Q: The target is an HTH arsR-type domain-containing protein from Pseudomonadota: MEDKYVIKALAALAQPNRLQIFRLLVVKGAEGLTPALIAEELGMPANTLSFHLKELMHADLISQERSGRMAFPQISRHFS

The starting binder is an antibody Fv: VH: QVQLQQSGAELVKPGASVKLSCKASGYTFTSHDMNWVRQRPEQGLEWIGWIYPKDGETQYNEKFKGKATLTTDTSSSTAYMQLSRLTSEDSAVYFCARLSESYSYDYWGQGTLVTVSA VL: DIVMTQSPATLSVTPGDRVSLSCRASQSVSYYLHWYQQKSHESPRLLIKYAKFLLSGIPSRFSGSGSGSDFTLSINSVEPEDVGVYYCQNYSGDRWTFGAGTKLELK

Backbone model:
């Protein structure tokens, strides 16, 4: 794995909220956690969660999956 | 405050059609699916279908395809359900319900009674 | 395709009783299960979302548990105002399915 990917991932995880989100997705993400469910589990405001999910996606740590109209984040396959 | 105000009771003959309305207020109408639910006398809740007012996309329970047609008028924040070729089996209370971001029905209309009798 | 089976169909209780209402899915629905209460002559009311999260304003005597295919709504000390019908509901594949309901009534 190239150093630039590792540095980008570490920079994205160097924030308490993003680390919480990432850890939750590692532990429970296989169950298909929607943003609304993640917000409930973490007690995080929806706007705050949306911002941090975008940052994690930009760092390629998570990707968006779909089930019908529902979209939910999952750990990117090349980081799992 | 979110409110869903449904149209009044309908008494109709077999074979007729009716168009029920659900007027929404207190939220951005185009941002939430509107669902319709049937409850026949002394029976449970049955999902009929949903419509997304922003683009008019719909999904129906298979048992209601050809029976129910969902539309909206975004200028009046009103959802509509037309029921066609009514029979006595269609006599029920019909609810509209808003879909929340948690994929639950967080606000319901008061229901519209439809009675089909000869 | 998903069938939601609720049991019992009717539950007769005395105020203060601890009760549990069952909802079973024909296949796994993960956490996508919600509970509604419908009192006589009223519209349904959302009680619990995602199997276990109480809506604001719902009394703490209500709780929900389960995941996958087996779910329980519990009332740890029934009050007279809890009389009504309780429905579980699932979302899957852009479709919604209700259980047949459990009627809670006083003895």
């Amino acid at each position: 794995m190239e150093d630039k990917y590792v540095i980008k991932a570490l920079a994205a995880l160097a924030q308490p909220n993003r680390l919480q989100i990432f850890r939750l997705l590692v532990v429970k993400g296989a169950e298909g956690l929607t943003p609304a469910l993640i917000a409930e589990e973490l007690g995080m405001p929806a706007n705050t969660l949306s911002f941090h999910l975008k940052e994690l996606m930009h760092a390629d740590l998570i990707s968006q999956e779909r089930s019908g109209r529902m979209a939910f984040p999952q750990i990117s396959r090349h980081f799992s | 405050q979110v409110q869903l105000q449904q149209s009044g009771a309908e008494l109709v003959k077999p074979g007729a059609s009716v168009k029920l309305s659900c007027k929404a207020s207190g939220y951005t109408f185009t941002s939430h699916d509107m669902n319709w639910v049937r409850q026949r006398p002394e029976q449970g809740l049955e999902w009929i279908g949903w419509i997304y007012p922003k683009d008019g996309e719909t999904q129906y329970n298979e048992k209601f395809k050809g029976k129910a047609t969902l539309t909206t008028d975004t200028s009046s924040s009103t959802a509509y359900m037309q029921l066609s070729r009514l029979t006595s089996e269609d006599s029920a209370v019909y609810f509209c319900a808003r879909l929340s971001e948690s994929y639950s029905y967080d606000y319901w209309g008061q229901g519209t009674l439809v009675t089909v009798s000869a | 395709d998903i069938v939601m089976t609720q049991s019992p169909a009717t539950l007769s209780v005395t105020p203060g009783d601890r009760v549990s209402l069952s909802c079973r899915a024909s296949q796994s629905v993960s956490y996508y299960l919600h509970w509604y209460q419908q009192k006589s002559h009223e519209s349904p009311r959302l009680l619990i979302k995602y199997a276990k999260f109480l809506l604001s304003g719902i009394p703490s005597r209500f709780s929900g548990s389960g995941s996958g295919s087996d779910f329980t709504l519990s009332i740890n000390s029934v009050e007279p105002e809890d009389v009504g019908v309780y429905y579980c509901q699932n979302y899957s594949g852009d479709r919604w399915t209700f259980g047949a309901g459990t009627k809670l009534e006083l003895k």

A: All structures and outcomes here are computed predictions, untested by experiment.

Q: Numbering each chain sequentially, with H: for heavy, L: for light and no prefix for the target, what does H:S102N + L:Y91L do?

A: Predicted affinity falls. In the starting design, which remains the baseline, H:S102 in CDR-H3 grazes A36 and L:Y91 in CDR-L3 rests against M70. The mutant cannot be placed reliably. Aromatic rings suit methionine, so losing this one may hurt, but either edit could be responsible.

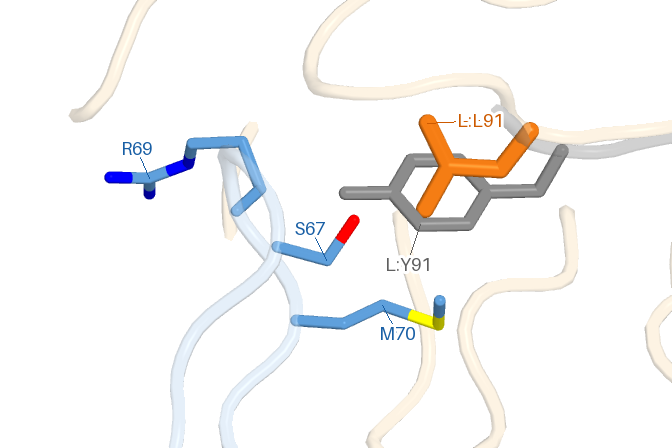
L:Y91L is shown with the old side chain gray, the new one orange, and target S67, R69 and M70 blue. Here and below, any dashes link polar atoms that lie close in one sampled model; the text follows the consensus of the predictions, so the two can differ.

Q: What about H:Y52G?

A: Predicted binding is stronger, making this the baseline. The CDR-H2 tyrosine lies against R69, which glycine hardly reaches. Removing the ring may give neighbors better access: H:D55 gains a salt bridge to R69, H:E57 packs against it, and H:Y103 hydrogen-bonds to its backbone.

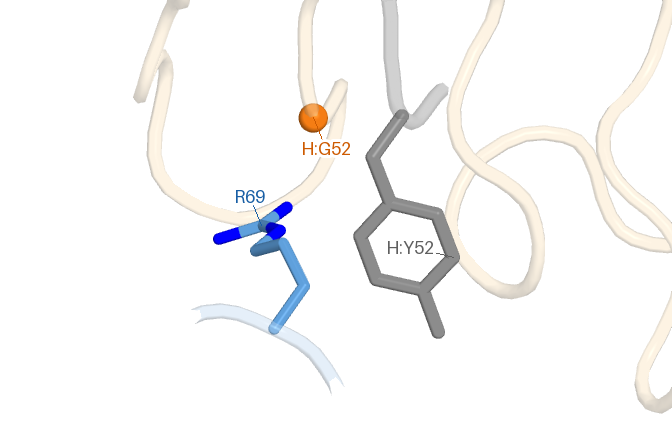
H:Y52G is shown beside target R69.

Q: How does H:D33A + H:D55S fare?

A: Predicted affinity falls sharply, so the baseline stays. Both aspartates, in CDR-H1 and CDR-H2, form salt bridges with R69, and the mutant has no dependable pose. Stripping negative charge from around the arginine is the likely cause.

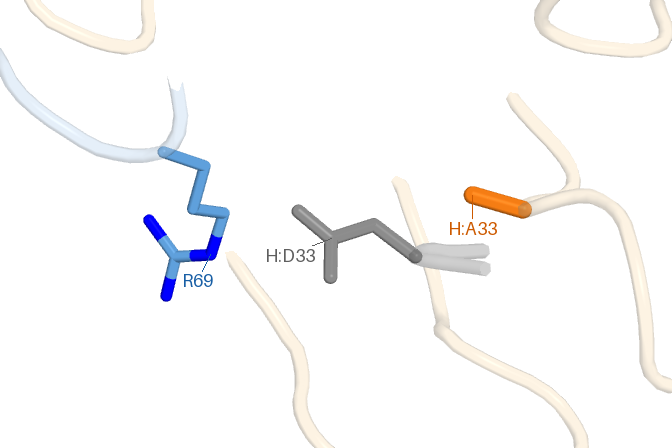
H:D33A is shown near target R69.

Q: And L:Y31A + L:Y50L?

A: The pair is predicted to be harmful and is dropped. L:Y31 in CDR-L1 contacts E31, L33 and L37, while L:Y50 in CDR-L2 covers A36 and L37 and hydrogen-bonds to T34. The mutant's placement is uncertain, but smaller side chains probably cover less, and leucine cannot supply that hydrogen bond.

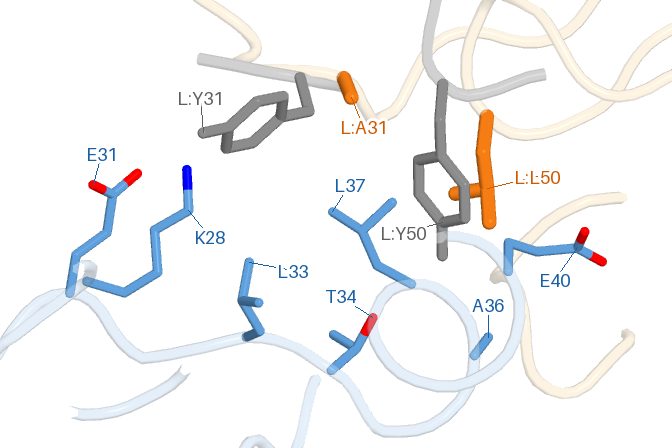
L:Y31A + L:Y50L appears with target residues including E31, L33, T34, A36 and L37.

Q: What happens with H:D55E + L:Y32W?

A: Predicted binding is much weaker, and neither edit is kept. H:D55 pairs with R69, and L:Y32 in CDR-L1 sits against T34 and M70, hydrogen-bonding to the G32 backbone. Both replacements are larger and may not fit, though no trustworthy pose confirms this.

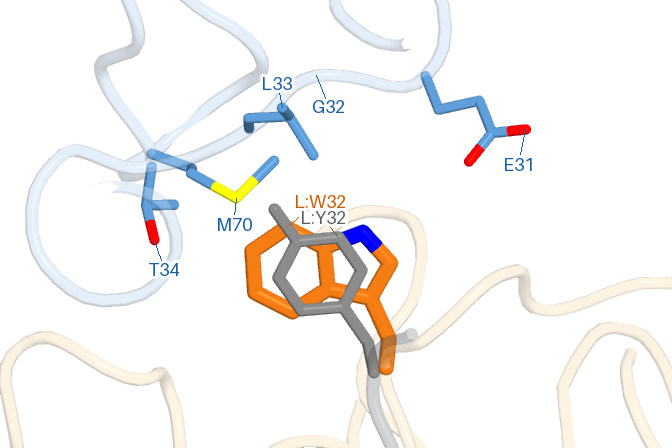
L:Y32W is overlaid on the baseline's pose near target G32, T34 and M70.

Q: What does H:W50D + L:W96S do?

A: It is predicted to stabilize the complex and becomes the baseline. In CDR-H2, tryptophan packing against R69 gives way to an aspartate salt bridge. R69 also gains contacts with H:Q59 and the backbones of H:E57 and L:G93, while losing its salt bridges to H:D55 and H:E57. The new acid may be better placed, although L:W96S could contribute despite having no consistent target contact before or after.

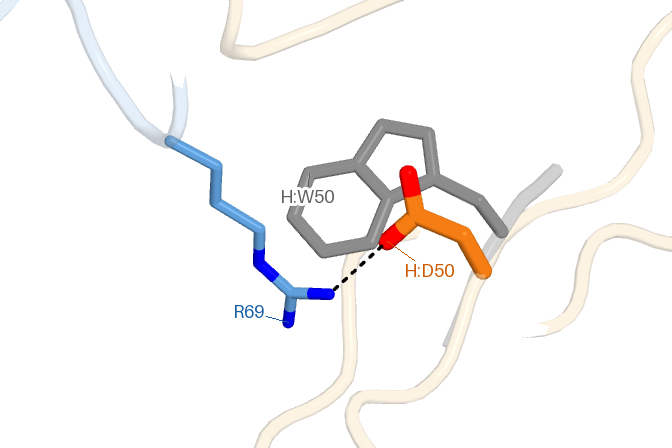
H:W50D is shown with target R69.

Q: How about L:Y31S?

A: It is predicted to be harmless but no improvement, so tyrosine stays. The ring lies against L33 and L37, whereas serine only brushes L37, and L:Y32 loses its hydrogen bond to G32. L:Y31 apparently contributes little here.

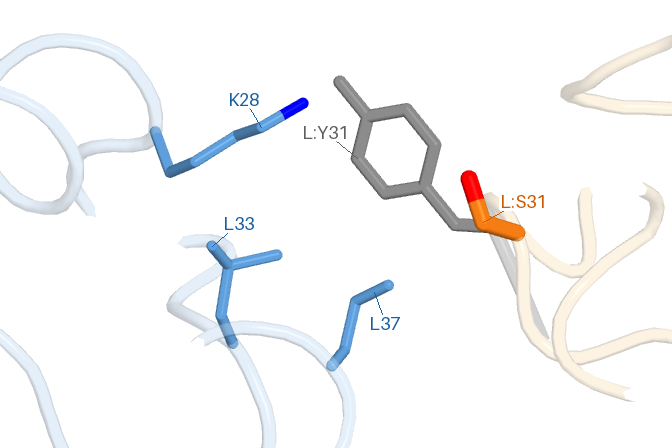
L:Y31S appears beside target K28, L33 and L37.

Q: And L:S30H?

A: Predicted affinity is about unchanged, and the baseline stands. This CDR-L1 serine has no lasting contact in the baseline. Histidine reaches E31, but L:Y32 loses contact with L37, perhaps offsetting the gain.

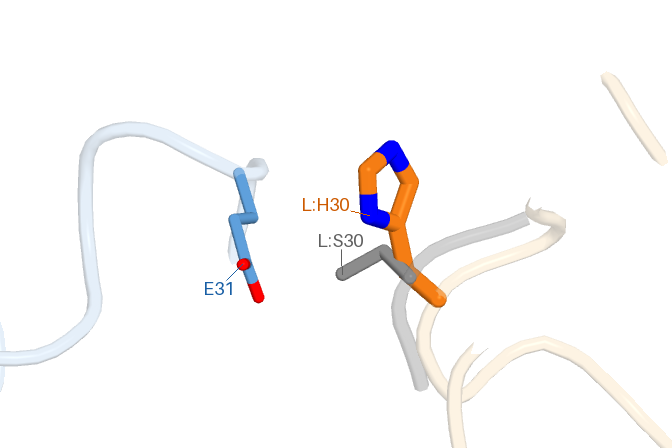
L:S30H is shown beside target E31.

Q: What comes of L:K49L + L:Y91W?

A: It is predicted to destabilize the complex greatly and is discarded. The framework residue L:K49 lies against E40 and forms a salt bridge with it, while L:Y91 meets M70. The mutant finds no convincing position on the target. Leucine cannot pair with an acid, and tryptophan may be too bulky beside M70, but the two effects cannot be separated.

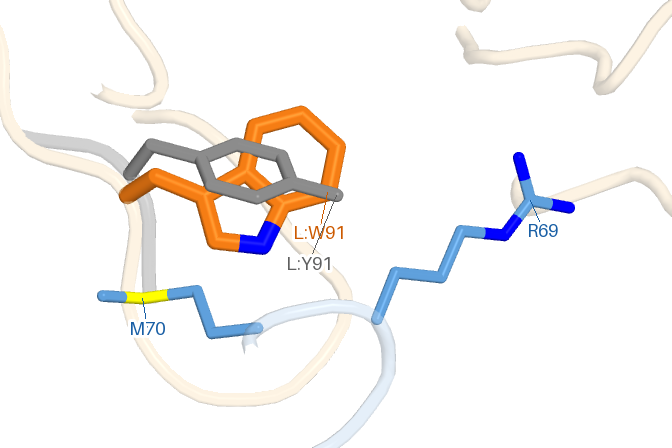
L:Y91W is overlaid on the baseline's pose near target R69 and M70.

Q: What about H:S104T + L:S30H?

A: This mutant is superior by the score, and both edits carry forward. Neither serine nor threonine at H:104 in CDR-H3 steadily touches the target, and the histidine only skims E31. Since L:S30H alone is neutral, threonine seems to matter, by itself or in combination, but the contacts do not explain how.

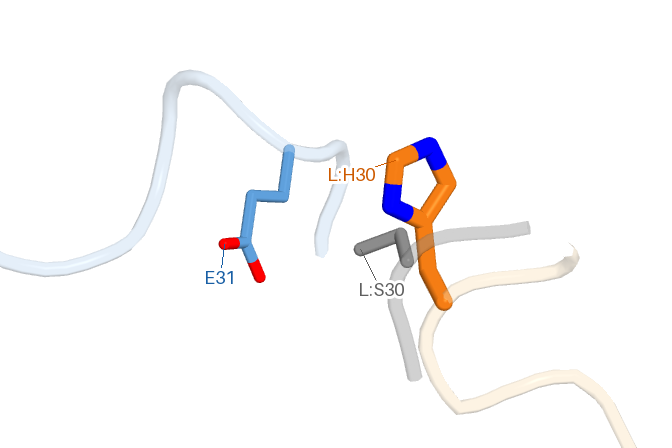
L:S30H appears next to target E31.

Q: How does L:Y31W + L:L55Q fare?

A: Predicted affinity rises, giving a new baseline. By this point L:Y31 touches only L37. Tryptophan spreads across K28, E31, G32, L33 and L37 and hydrogen-bonds to the G32 backbone. Elsewhere, L:F53 regains L37 and the L:S92 backbone bonds to S67, though L:K49 packs less against E40. The broad indole ring probably covers surface that tyrosine leaves exposed. L:L55Q in CDR-L2 has no regular target contact before or after, but an indirect contribution remains possible.

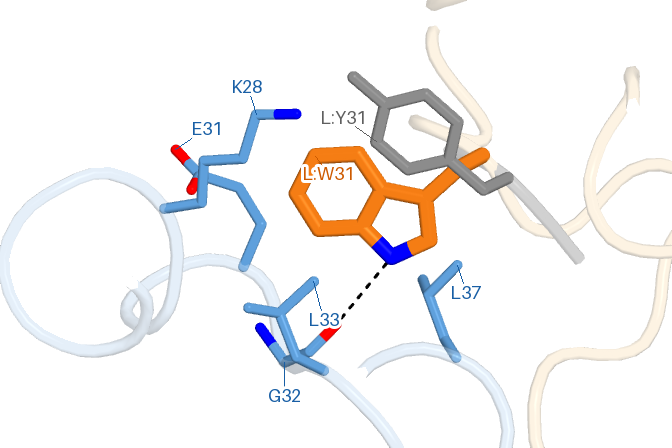
L:Y31W is shown with target K28, E31, G32, L33 and L37.

Q: What happens with H:L99I + L:D94Y?

A: Predicted binding is far weaker, so the baseline holds. Neither residue at H:99 in CDR-H3 keeps contact with the target. In CDR-L3, tyrosine retains the aspartate's hydrogen bond to the G68 backbone and adds packing against S67 and G68. However, H:E57 loses its backbone bond to R69, and L:W31 loses its hold on G32. Either change of shape may shift the loops enough to cost more than the new contacts provide.

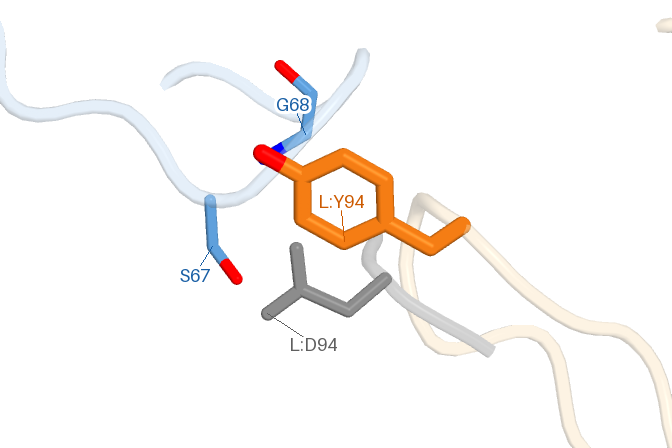
L:D94Y appears beside target S67 and G68.

Q: And L:Y50L + L:D94L?

A: The mutant is far inferior by the score and is set aside. L:Y50 hydrogen-bonds to T34 while covering A36 and L37, and L:D94 bonds to the G68 backbone. Leucine side chains cannot form hydrogen bonds, which may explain the decline, although the pose is too uncertain to tell. Both mutants containing L:Y50L fare poorly, but neither isolates it.

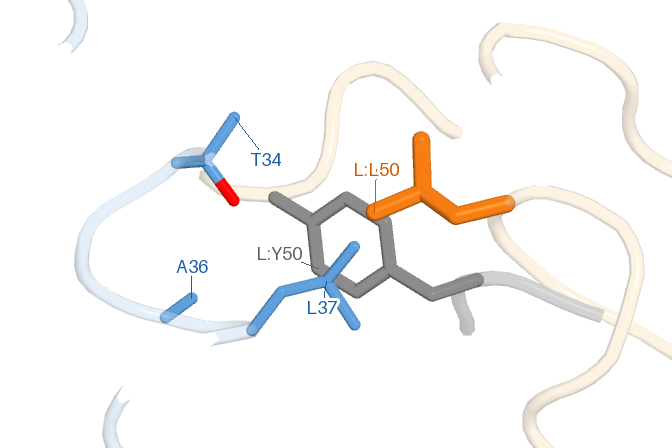
L:Y50L is shown with target T34, A36 and L37.

Q: What does H:D50E + H:S102L do?

A: Predicted affinity falls steeply, and neither edit is retained. H:D50 presses against R69 in a salt bridge, whereas glutamate scarcely touches it. Leucine turns the glancing contact of H:S102 into packing against A36 and L37, and H:D55 pairs with R69 again, but the hydrogen bonds from H:E57 to R69 and from L:W31 to G32 disappear. Glutamate has the same charge and one more carbon, suggesting that the acid's length matters, though leucine may share the blame.

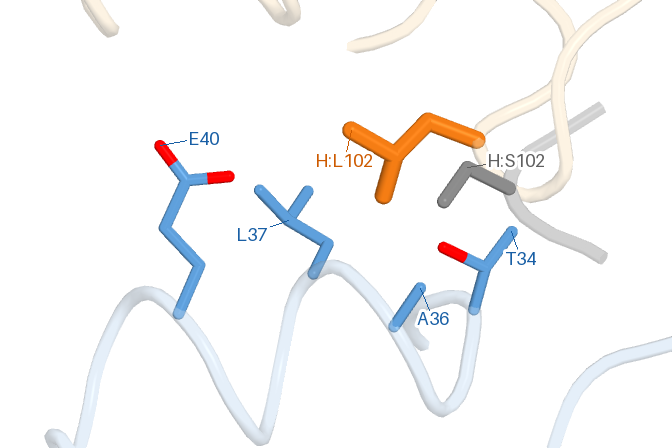
H:S102L appears near target T34, A36, L37 and E40.

Q: How about H:Y103Q + L:H30R?

A: It is predicted to be harmful, leaving the baseline in place. H:Y103 in CDR-H3 rests on T34 and M70 and hydrogen-bonds to the A71 backbone, while glutamine only grazes the first two. Arginine trades the histidine's packing against E31 for a bond to its backbone. L:Y32 and L:Y50 gain contacts, but L:W31 loses G32 and L:F53 loses L37. A flexible polar chain is probably a poor substitute for the ring beside M70.

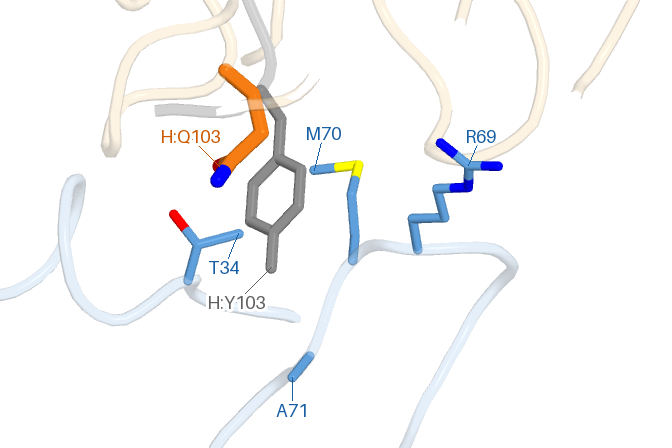
H:Y103Q is shown with target T34, R69, M70 and A71.

Q: What comes of L:W31Y + L:F53R?

A: Predicted binding is much weaker, and the pair is dropped. Tyrosine keeps only E31 from the wide patch under L:W31. In CDR-L2, L:F53 lies across L37, E40 and E41. Arginine still touches L37 and forms salt bridges with both glutamates, but L:K52 loses its own bridge to E41 and L:Y50 leaves A36. The new charge pairs apparently fail to make up for these losses.

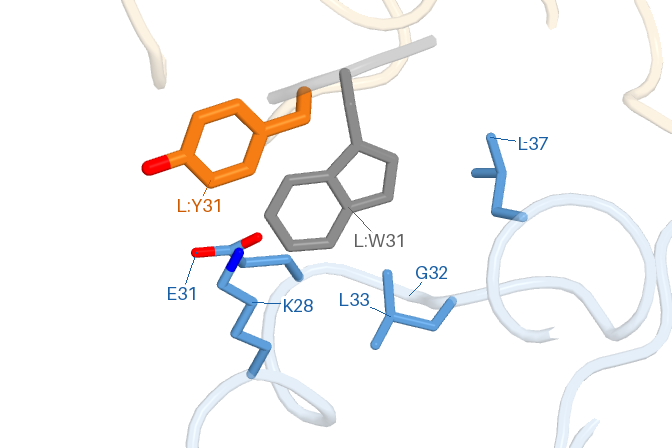
L:W31Y appears with target K28, E31, G32, L33 and L37.

Q: How does H:D33F + L:Y50V fare?

A: It is predicted to destabilize the complex severely, so the baseline stays. Phenylalanine touches R69 but cannot reproduce the salt bridge of H:D33. Valine keeps L37 while giving up A36 and the hydrogen bond to T34, and L:W31 slips off G32 and L33. Each edit removes a polar interaction, and nonpolar contact alone seems insufficient at one or both sites.

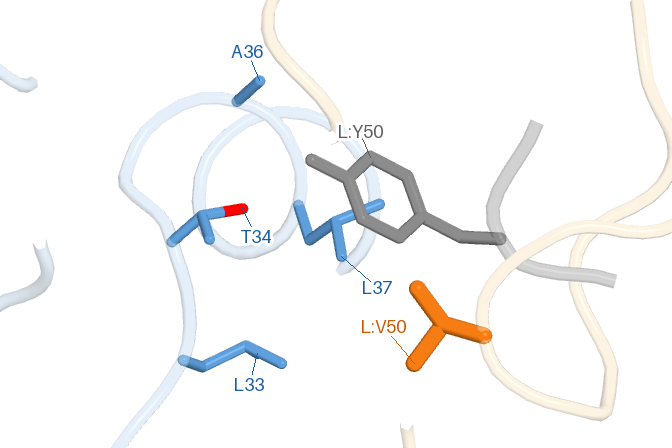
L:Y50V is shown beside target L33, T34, A36 and L37.

Q: And H:D50E + H:Y103T?

A: Predicted affinity falls markedly, and the edits are not kept. Glutamate again fails to preserve the H:D50 salt bridge. H:D55 picks up R69, but H:E57 and H:Q59 lose their contacts with it. Threonine merely brushes M70, forfeiting the tyrosine's contacts with T34 and A71. The repeated disruption around R69 points toward H:D50E, though the missing ring could cost as much.

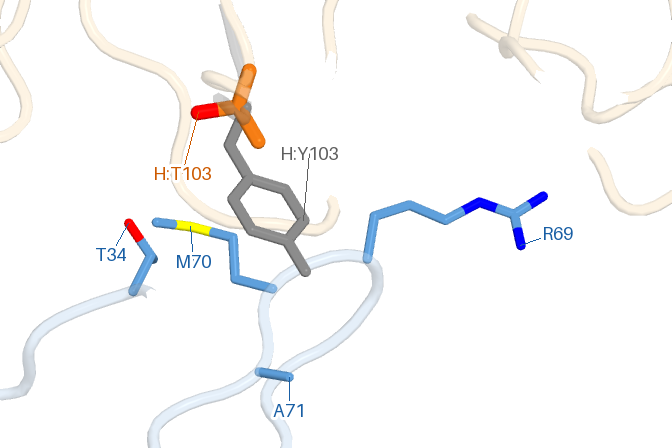
H:Y103T appears with target T34, R69, M70 and A71.

Q: Which design is best overall?

A: It is the baseline carrying H:W50D + H:Y52G + H:S104T + L:S30H + L:Y31W + L:L55Q + L:W96S. Its predicted binding is far stronger than the starting design's, with moderate confidence in the modelled interface. Its sequence is: VH: QVQLQQSGAELVKPGASVKLSCKASGYTFTSHDMNWVRQRPEQGLEWIGDIGPKDGETQYNEKFKGKATLTTDTSSSTAYMQLSRLTSEDSAVYFCARLSESYTYDYWGQGTLVTVSA VL: DIVMTQSPATLSVTPGDRVSLSCRASQSVHWYLHWYQQKSHESPRLLIKYAKFLQSGIPSRFSGSGSGSDFTLSINSVEPEDVGVYYCQNYSGDRSTFGAGTKLELK

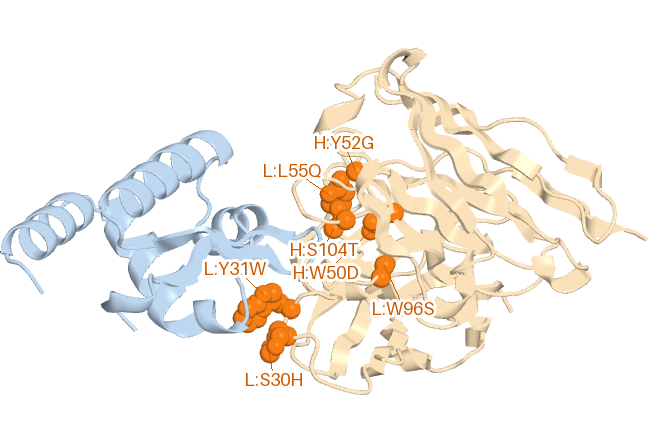
The whole final complex shows the target in pale blue, the binder in pale orange and the side chains that differ from the start as orange spheres.

Q: What does this target want from a binder?

A: The predictions favor short acids at H:33 and H:50 to pair with the loop residue R69, with glycine at H:52 apparently leaving room around it. They favor tyrosines at H:103, L:32 and L:91 around M70, and another at L:50 to cover A36 and L37 while hydrogen-bonding to T34. Tryptophan at L:31 suits the patch from K28 to L37. Along the helix, L:F53 supplies packing, and L:K49 and L:K52 match the charges of E40 and E41.

The predictions disfavor neutralizing the acids around R69, lengthening H:D50, replacing the central tyrosines with smaller side chains, or enlarging L:Y32 and L:Y91 to tryptophan. Extra contacts tend not to pay when existing hydrogen bonds to R69 and G32 are lost. Most of these preferences come from paired edits, so the share of any single position remains an inference.